Mutations in a helical minibinder against an extensin-like domain protein

The starting design was a 74-residue minibinder of three helices, modelled against an extensin-like C-terminal domain-containing protein from Alphaproteobacteria.

Target sequence, possibly one domain of the protein: MPRDGSIAAARQKTDRFAGPTALCGGQRRRPWPALALLTLLAACAAPPPGAKPVPSPVPAEGNCLDRLKVYDMDYKPVADGGSAACPIRDAVEVTRVGQAKLSRPAVMTCALAEQLSAFEGIFVQPAAARTLGSPVTTIHHYGTYACRRATGKASRMSEHAKANAIDIGIFETAKGDKVSVARHWNGRDAYAEFLKQVGQGACTLFTGVLGPDSDSAHRDHFHFDMGPWAFCQLNPVDPRKLRK

Starting binder: MDKEVFNFLKENTKILLEINMKQHGIDKETREEALKEYDKVFEKLYKKVKGLPTSDVARIFQYIRYEFLQYLKQ

Modelled complex:
Amino acid sequence: MPRDGSIAAARQKTDRFAGPTALCGGQRRRPWPALALLTLLAACAAPPPGAKPVPSPVPAEGNCLDRLKVYDMDYKPVADGGSAACPIRDAVEVTRVGQAKLSRPAVMTCALAEQLSAFEGIFVQPAAARTLGSPVTTIHHYGTYACRRATGKASRMSEHAKANAIDIGIFETAKGDKVSVARHWNGRDAYAEFLKQVGQGACTLFTGVLGPDSDSAHRDHFHFDMGPWAFCQLNPVDPRKLRK
Amino acid sequence: MDKEVFNFLKENTKILLEINMKQHGIDKETREEALKEYDKVFEKLYKKVKGLPTSDVARIFQYIRYEFLQYLKQ
Repeated sequence: MPRDGSIAAARQKTDRFAGPTALCGGQRRRPWPALALLTLLAACAAPPPGAKPVPSPVPAEGNCLDRLKVYDMDYKPVADGGSAACPIRDAVEVTRVGQAKLSRPAVMTCALAEQLSAFEGIFVQPAAARTLGSPVTTIHHYGTYACRRATGKASRMSEHAKANAIDIGIFETAKGDKVSVARHWNGRDAYAEFLKQVGQGACTLFTGVLGPDSDSAHRDHFHFDMGPWAFCQLNPVDPRKLRK
Repeated sequence: MDKEVFNFLKENTKILLEINMKQHGIDKETREEALKEYDKVFEKLYKKVKGLPTSDVARIFQYIRYEFLQYLKQ
């Protein structure tokens, strides 16, 4: 039987096959994600009153643990725990986000883990490509969970008290750069440019962002949290102009 | 969300998509086609998402990147 002129032959042509056959019963080529996503965004916007729920692969309505499945990370769920003063709820233990290992495993809220994975992918790796010429392979952190009050807020527990914050001190690249918040934040070189790019990017993803421009307690790290208080305590700067 | 922030998120996510495609051994011609389709998606996207919090927009962008990768890895 000729393979030519069939739906399978046309699909082979459009799919740039070297030799696979789709003579019959072959899978239809799915549209590019653009078409499927445009339909899903219509469902995710504001559904009209009385509209039937439709199945949506867009994670905007799913719980956080279901959303983590689309991220490139190594994690495991952690049972609820902590103490009454410092509860740990809806948490995961994370060891890797994208290309970057954490310097040690860290227990954090699912919301923080989701945003940390997004931060690595959207800001860290593109900034590393632009400024360092090598991917970041390790994020060195000072921890996530600590049962203590917020700095300067005697009446409020720190977001670390809920495992809802992370303190990051060093980004290490595959080629051996060790970009240190403590050492390089105030410079004008590629390391400073990298830190300024990722710090400003963090303010688009995390609810709270502190660092060397905030106070002396944060001179040697970034603090990122998913708490109820929105702040970005990093001085605005165009990182691309630092090396002028 | 203003357009400048939207474009910044878009371009960074595009860089990430290319990195991911290279990691999965996707050939250059296919990567170039995927990046063209990526741009087409984002031409239409701003008006649909400009009223959302930036973190929700970033989540949508990560989902778009994920869908592109799933399509290409098969």

Helix 1 of the binder lay along target G121, I122, F123 and P126, with binder N12 hydrogen-bonded to the target's I122 backbone and to its R130. Helix 2 met a hydrophobic stretch of the target from W32 to L41. Helix 3 shared that stretch and also reached target R67, V70, Y71, E114 and T204. Every structure and outcome here was computed, and none was confirmed by experiment. Below, residues belong to the binder unless marked as the target's.

1. S55->N altered a helix 3 serine that grazed target Q115, T204 and L205. It was predicted to be tolerated, without gain, so the starting sequence remained the working design. In a shifted pose, the asparagine brushed the same residues and target M226, while Q74 gained a hydrogen bond to target R30. Such light contact probably left room for either small polar residue.

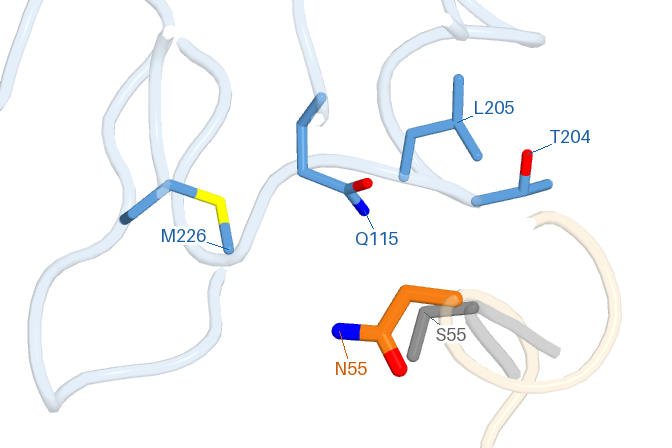
S55->N beside target Q115, T204, L205 and M226, with the old side chain gray, the new one orange and target residues blue. Here and below, any dashes link polar atoms that lie close in one sampled model; the text follows the consensus of the predictions, so the two can differ.

2. L45->R in helix 2, with I64->P and L72->E in helix 3, replaced side chains resting on target L41, L37 and W32, respectively. The variant was predicted to bind worse. It took a different pose, with no lasting contact from any new residue. Charges suit this greasy stretch poorly and proline strains a helix, so any of the three could have contributed.

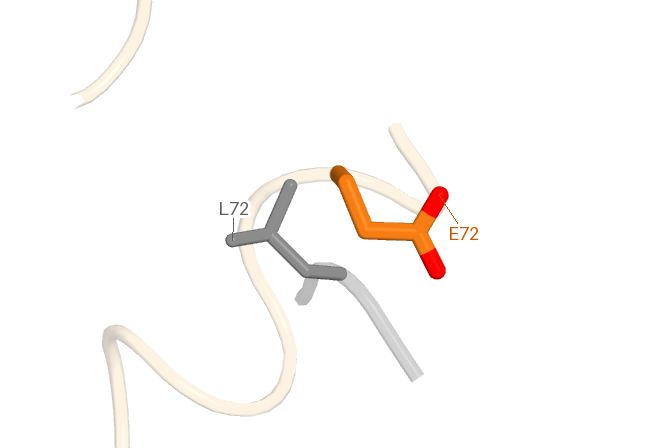
L72->E, with the old binder laid onto the new pose and no target residue near enough to draw.

3. F8->L in helix 1 came with R59->L and Y66->V in helix 3. F8 had touched target F123, and Y66 target V70, while R59 lay against target R67 and formed a salt bridge with target E114. The calculation disfavored the set. No reliable pose emerged, leaving the removal of either aromatic ring or of the charge as possible causes.

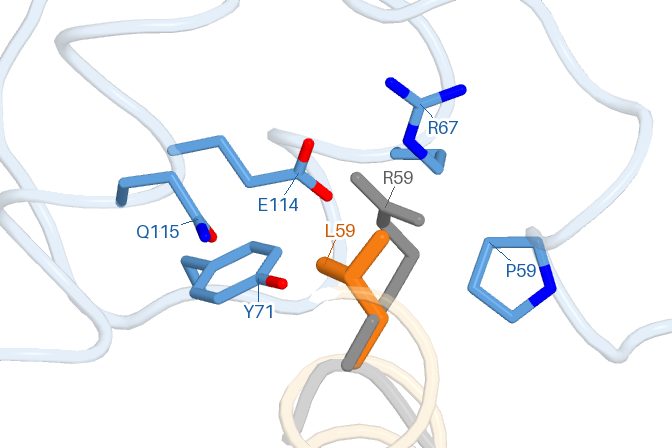
R59->L laid onto the earlier pose, among target P59, R67, Y71, E114 and Q115.

4. Q23->K changed a helix 1 glutamine that lay against target Q99 and hydrogen-bonded to it. The variant was predicted to bind about as well and was not kept. The pose shifted and the lysine found no regular partner, which suggests that the original hydrogen bond was worth little.

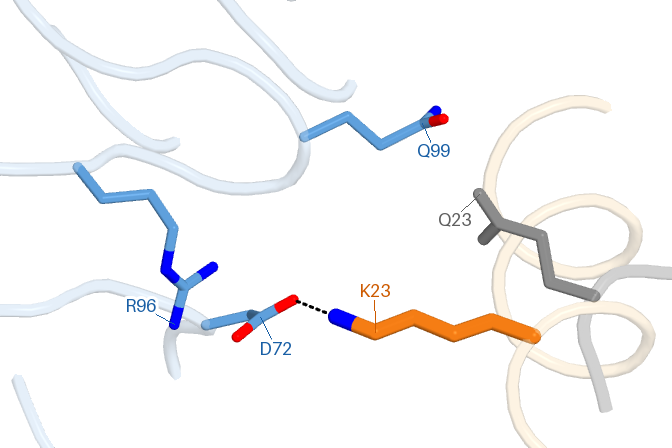
Q23->K with target D72, R96 and Q99.

5. N12->D in helix 1 was combined with A34->L and E37->D in helix 2. N12 had sat against target I122 and P126, bonding to the target's I122 backbone and R130, and the other two had touched target W32. The combination was predicted to be severely damaging, and the binder could not be placed with confidence. Aspartate cannot donate a side-chain hydrogen bond as asparagine does, but an altered fit around the tryptophan was also plausible.

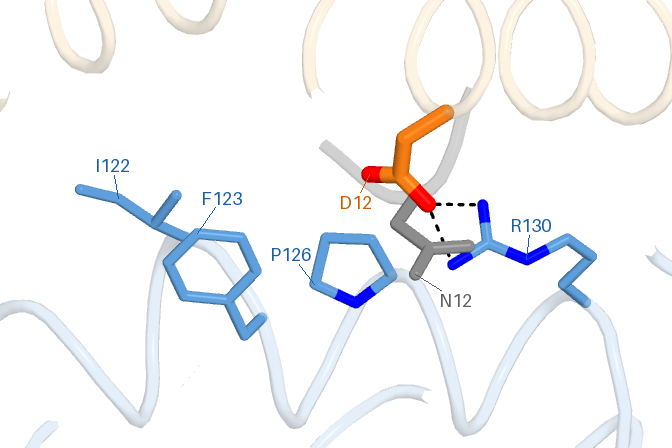
N12->D with target I122, F123, P126 and R130.

6. T13->P replaced a helix 1 threonine that only skimmed target I122. The calculation strongly disfavored it and gave no dependable pose. Proline lacks the backbone amide hydrogen that a helix needs, so it probably distorted the segment carrying F8, L9 and N12.

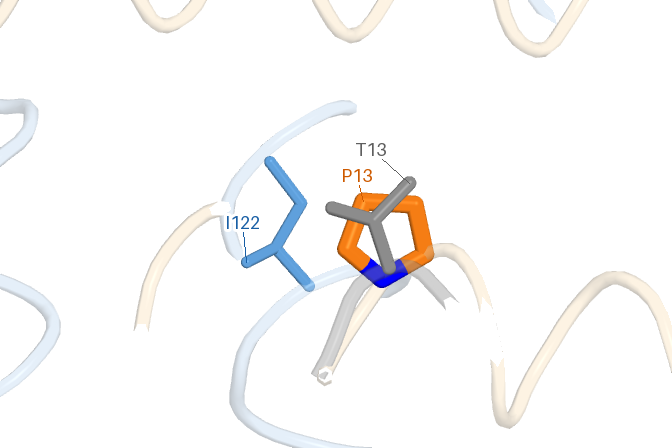
T13->P laid onto the earlier pose, beside target I122.

7. L16->Y exchanged the helix 1 leucine lying over target G121. The variant was predicted to bind far better and became the working design. Tyrosine covered the same glycine, and in the shifted pose F8 reached target Q200, G201 and T204. Target I122 lost its backbone bond to N12 and its contact with Q62. A helical glycine leaves a flat, exposed patch that may suit a ring, although the resettling of F8 could have mattered as much.

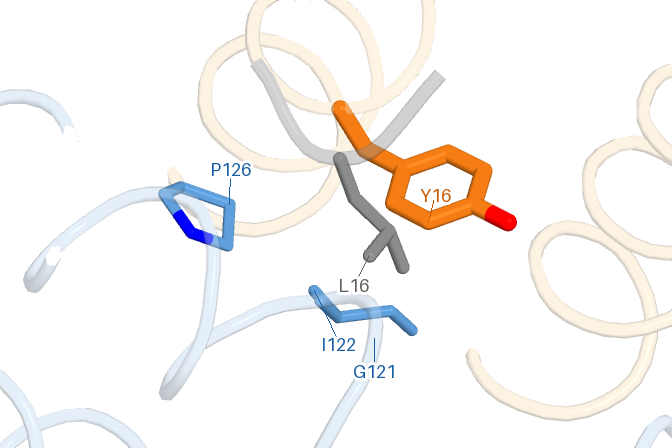
L16->Y with target G121, I122 and P126.

8. Q62->V changed a helix 3 glutamine that nestled against target Y71 and A118 and hydrogen-bonded to target S117. It was predicted to be very damaging. Valine kept both packing partners and added target I122, but the hydrogen bond went, and F8 slipped off target G201 and T204. Despite some new contacts elsewhere, a short, branched residue apparently could not replace glutamine's combination of shape and polarity.

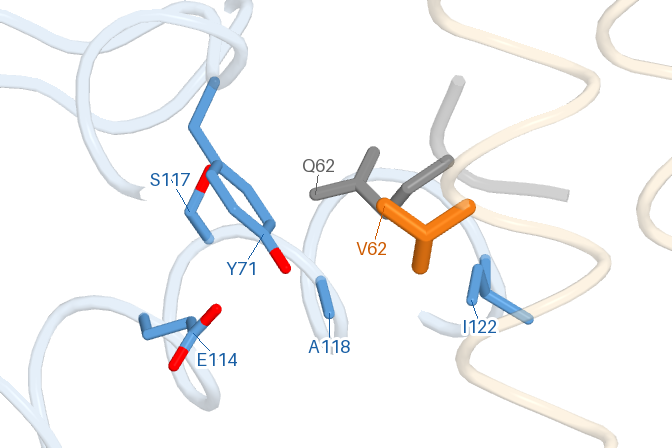
Q62->V among target Y71, E114, S117, A118 and I122.

9. D56->V, I60->L and Y63->E all fell in helix 3. Of the old residues, only Y63 had consistently touched the target, at V58 and P59. The variant was predicted to bind far worse. The binder adopted another pose, with none of the three engaged. Putting a carboxylate in place of a ring on a nonpolar loop was the likeliest cause, though it was not tested alone.

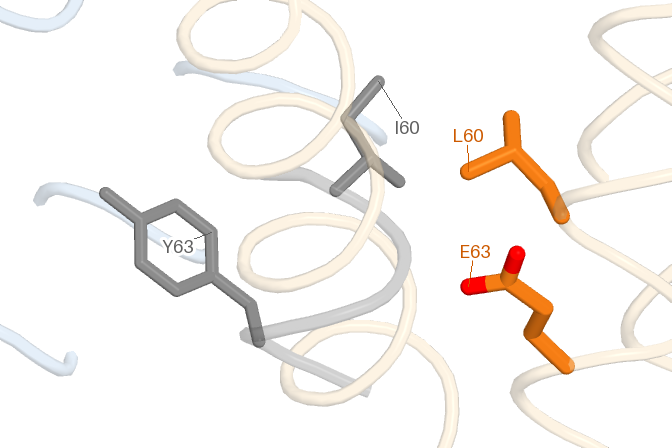
Y63->E and I60->L, with the old binder laid onto the new pose and no target residue close enough to show.

10. L45->P in helix 2 accompanied I64->L and K73->Q in helix 3. L45 had leaned on target L38, I64 had brushed target A34, and K73 had no steady partner. The calculation disfavored this variant. P45 met target L41 and L64 met target L37, while binder Y71 left target R30. Since hydrophobic contact persisted, strain from the proline was a reasonable but unproven explanation.

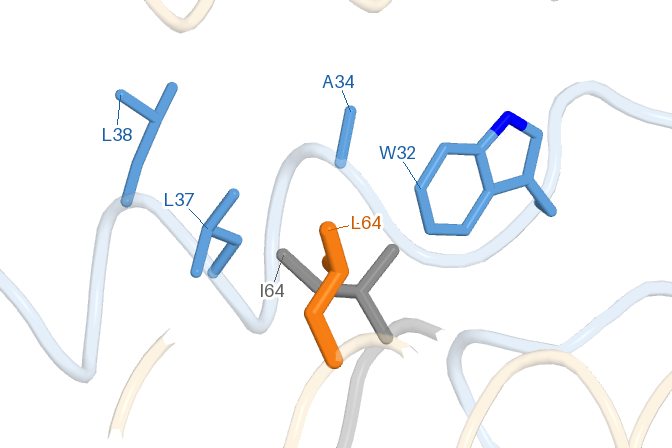
I64->L with target W32, A34, L37 and L38.

11. Y38->S, Q62->F and Q74->Y were made together. Y38 in helix 2 had made no stable target contact, Q62 had occupied its site by target Y71, S117 and A118, and terminal Q74 had grazed target R29. The set was strongly disfavored by the calculation. S38 and Y74 were unengaged, and phenylalanine touched the glutamine's neighbors plus target I122, without the hydrogen bond. Target T204 gained a backbone bond to S55 but lost F8, and I19 and R59 also shed contacts. The ring may have been too bulky for the site.

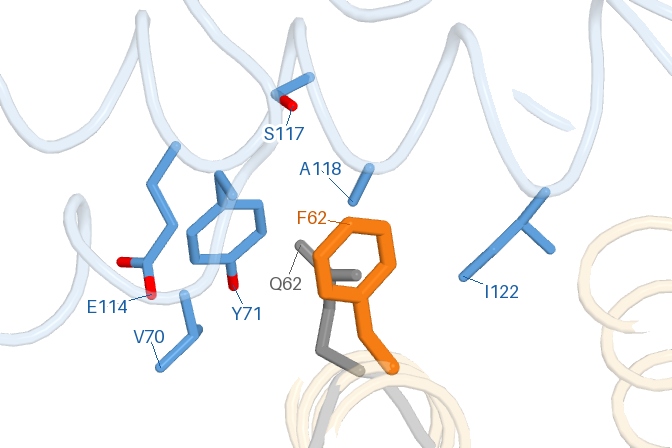
Q62->F among target V70, Y71, E114, S117, A118 and I122.

12. T30->K replaced a helix 2 threonine that had no persistent contact with the target. The variant was predicted to bind much worse. Lysine found no partner either, while a shift in pose brought F8 onto target P239 and E67 into a salt bridge with target R30. These contacts did not explain the result.

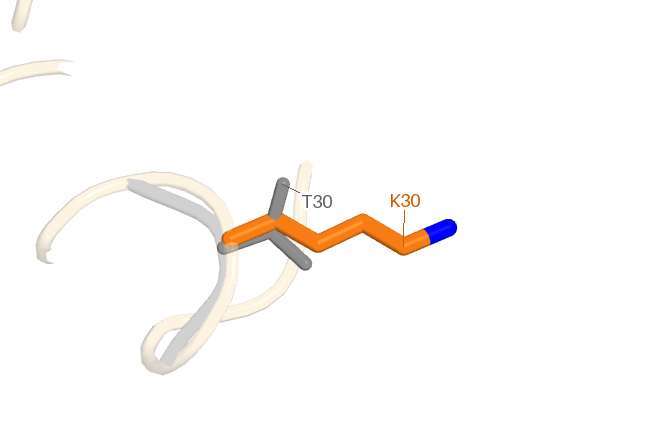
T30->K, with the old binder laid onto the new pose and no target residue within drawing range.

13. L9->E and Y16->F in helix 1 were joined by R59->N in helix 3. The old side chains had lain against target F123, G121 and R67, respectively. The mutations were predicted to be highly damaging, and no trustworthy pose resulted. A charge forced against target F123 could account for this, but its effect could not be separated from the loss of the tyrosine hydroxyl or the arginine.

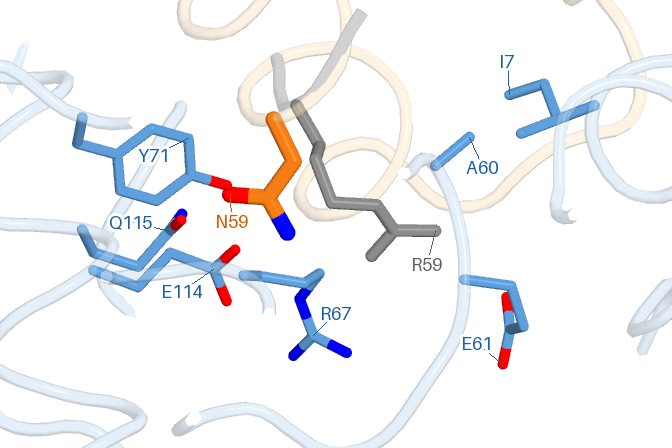
R59->N laid onto the earlier pose, with target residues including R67, Y71, E114 and Q115.

14. T54->S, Y66->V and Q70->K altered helix 3, where T54 had rested on target T204, Y66 on target V70, and Q70 had no regular partner. The calculation favored the variant, and all three mutations entered the working design. Serine stayed against target T204 and hydrogen-bonded to its backbone, valine met target Y71, and lysine skimmed target V70. As the pose shifted, F8 left target T204 and Y63 left target V58. The new bond and a closer seating of smaller side chains may both have helped.

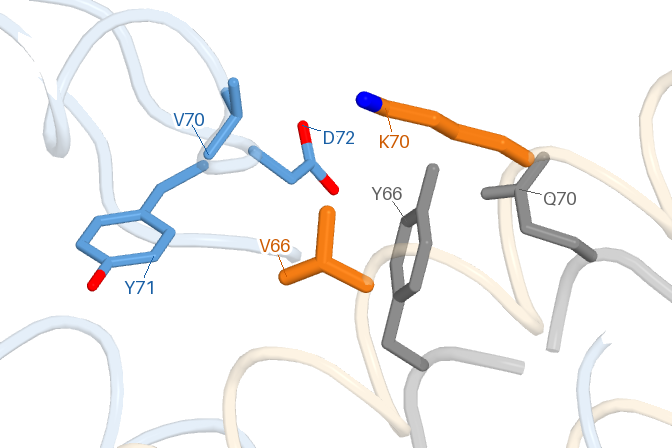
Y66->V and Q70->K with target V70, Y71 and D72.

15. N20->Q lengthened a helix 1 side chain that had no consistent target contact. It was predicted to be neutral and was not carried forward. Glutamine just reached target Q99, and Y63 gained contact with target L40 in a shifted pose. An extra methylene at the rim of the interface presumably mattered little.

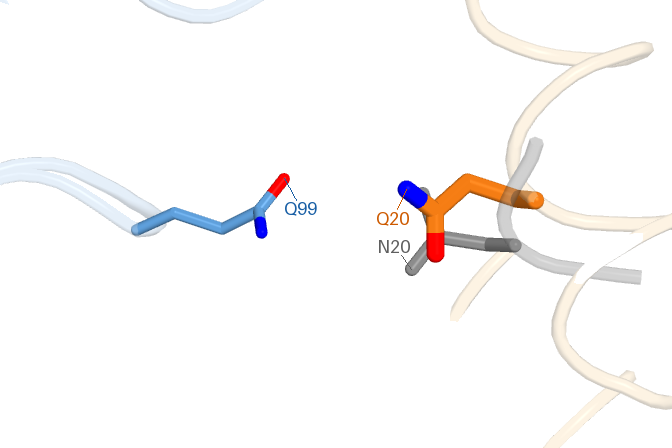
N20->Q beside target Q99.

16. I15->E in helix 1 came with S55->N and E67->Q in helix 3. I15 had lain against target P126 and R130, S55 had lightly touched target Q115, T204 and L205, and E67 had been unengaged. The set was predicted to be advantageous and joined the working design. Glutamate kept both of the isoleucine's contacts and added a salt bridge to target R130, while N55 settled on target L205 and Q67 on target L40. F8 regained target T204, I64 reached target L40, and K70 bonded to the backbone of target V70. The charge pair was an attractive explanation, since S55->N alone had been neutral in the starting design, but it was not isolated.

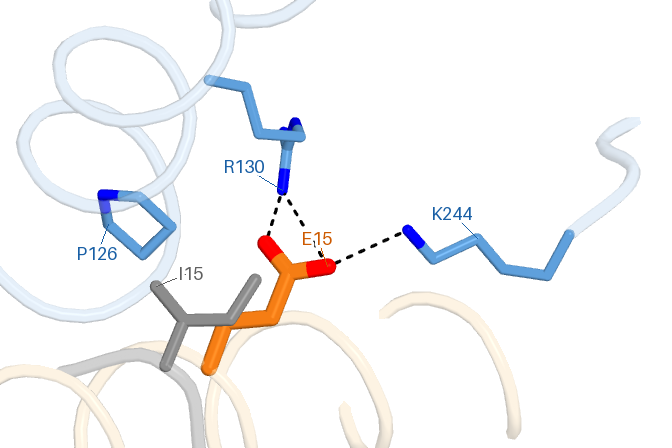
I15->E with target P126, R130 and K244.

17. Q62->H replaced the glutamine that still sat against target Y71 and A118, bonded to target S117. The variant was predicted to bind far worse. Histidine retained those interactions and added a bond to the backbone of target A118, and Y16 gained target Q125 and P126. However, R65 lost its bond to the backbone of target S117, I19 left target A129, and I64 left target L40. Hydrogen bonding at position 62 was evidently insufficient, and the valine, phenylalanine and histidine variants together pointed to a need for glutamine's slim, flexible shape.

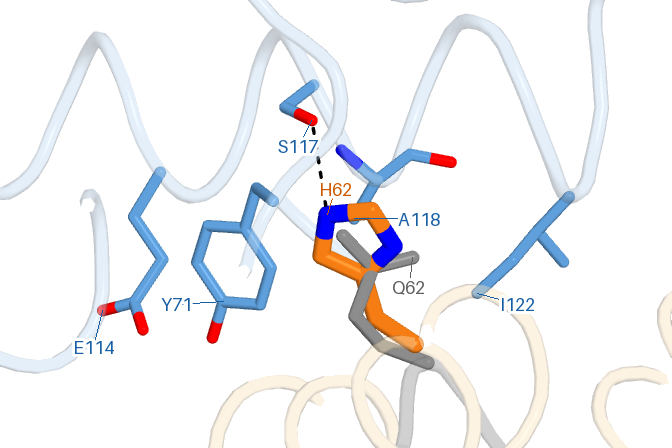
Q62->H among target Y71, E114, S117, A118 and I122.

The best design overall was variant 16, carrying I15->E, L16->Y, T54->S, S55->N, Y66->V, E67->Q and Q70->K. It was predicted to bind far better than the start, and its interface was modelled with confidence.

Final binder: MDKEVFNFLKENTKEYLEINMKQHGIDKETREEALKEYDKVFEKLYKKVKGLPSNDVARIFQYIRVQFLKYLKQ

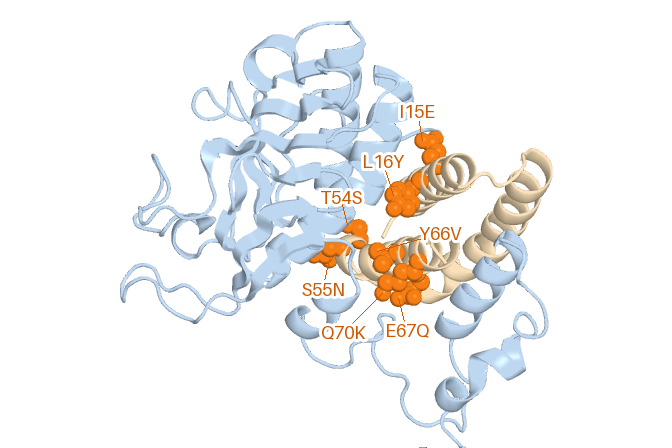
The final complex, with the target pale blue, the binder pale orange and the side chains that differ from the start as orange spheres.

On helix 1, the predictions favored broad nonpolar cover for the target helix around G121 and F123, with polar partners for its R130. Tyrosine at position 16, over the glycine, was the only gain traced to a single mutation. In the best design, F8 and L9 covered target F123, with F8 extending to target Q200, G201 and T204, while N12 and E15 engaged target R130.

On helix 3, the clearest preference was for glutamine at position 62, beside target Y71, S117 and A118. Evidence from combined mutations also supported a small hydrogen-bonding residue at 54, arginine at 59 near target E114, and an aromatic ring at 63 by target V58. Compact V66, neutral Q67 and K70 belonged to favored sets as well. The target's hydrophobic L37, L40 and L41 ended up covered largely by nonpolar and aromatic side chains, including Y38, V41, F42, I64 and F68, whereas the polar substitutions at 20 and 23 made little difference.

The calculation disfavored every variant that put proline in a helix, replaced Q62, or introduced charge at the hydrophobic positions 9, 45, 63 or 72, and it disfavored lysine at 30 for no evident reason. The favored design did trade a hydrophobic residue for a charged one at position 15, where the new side chain kept the old packing and met an opposite charge on the target.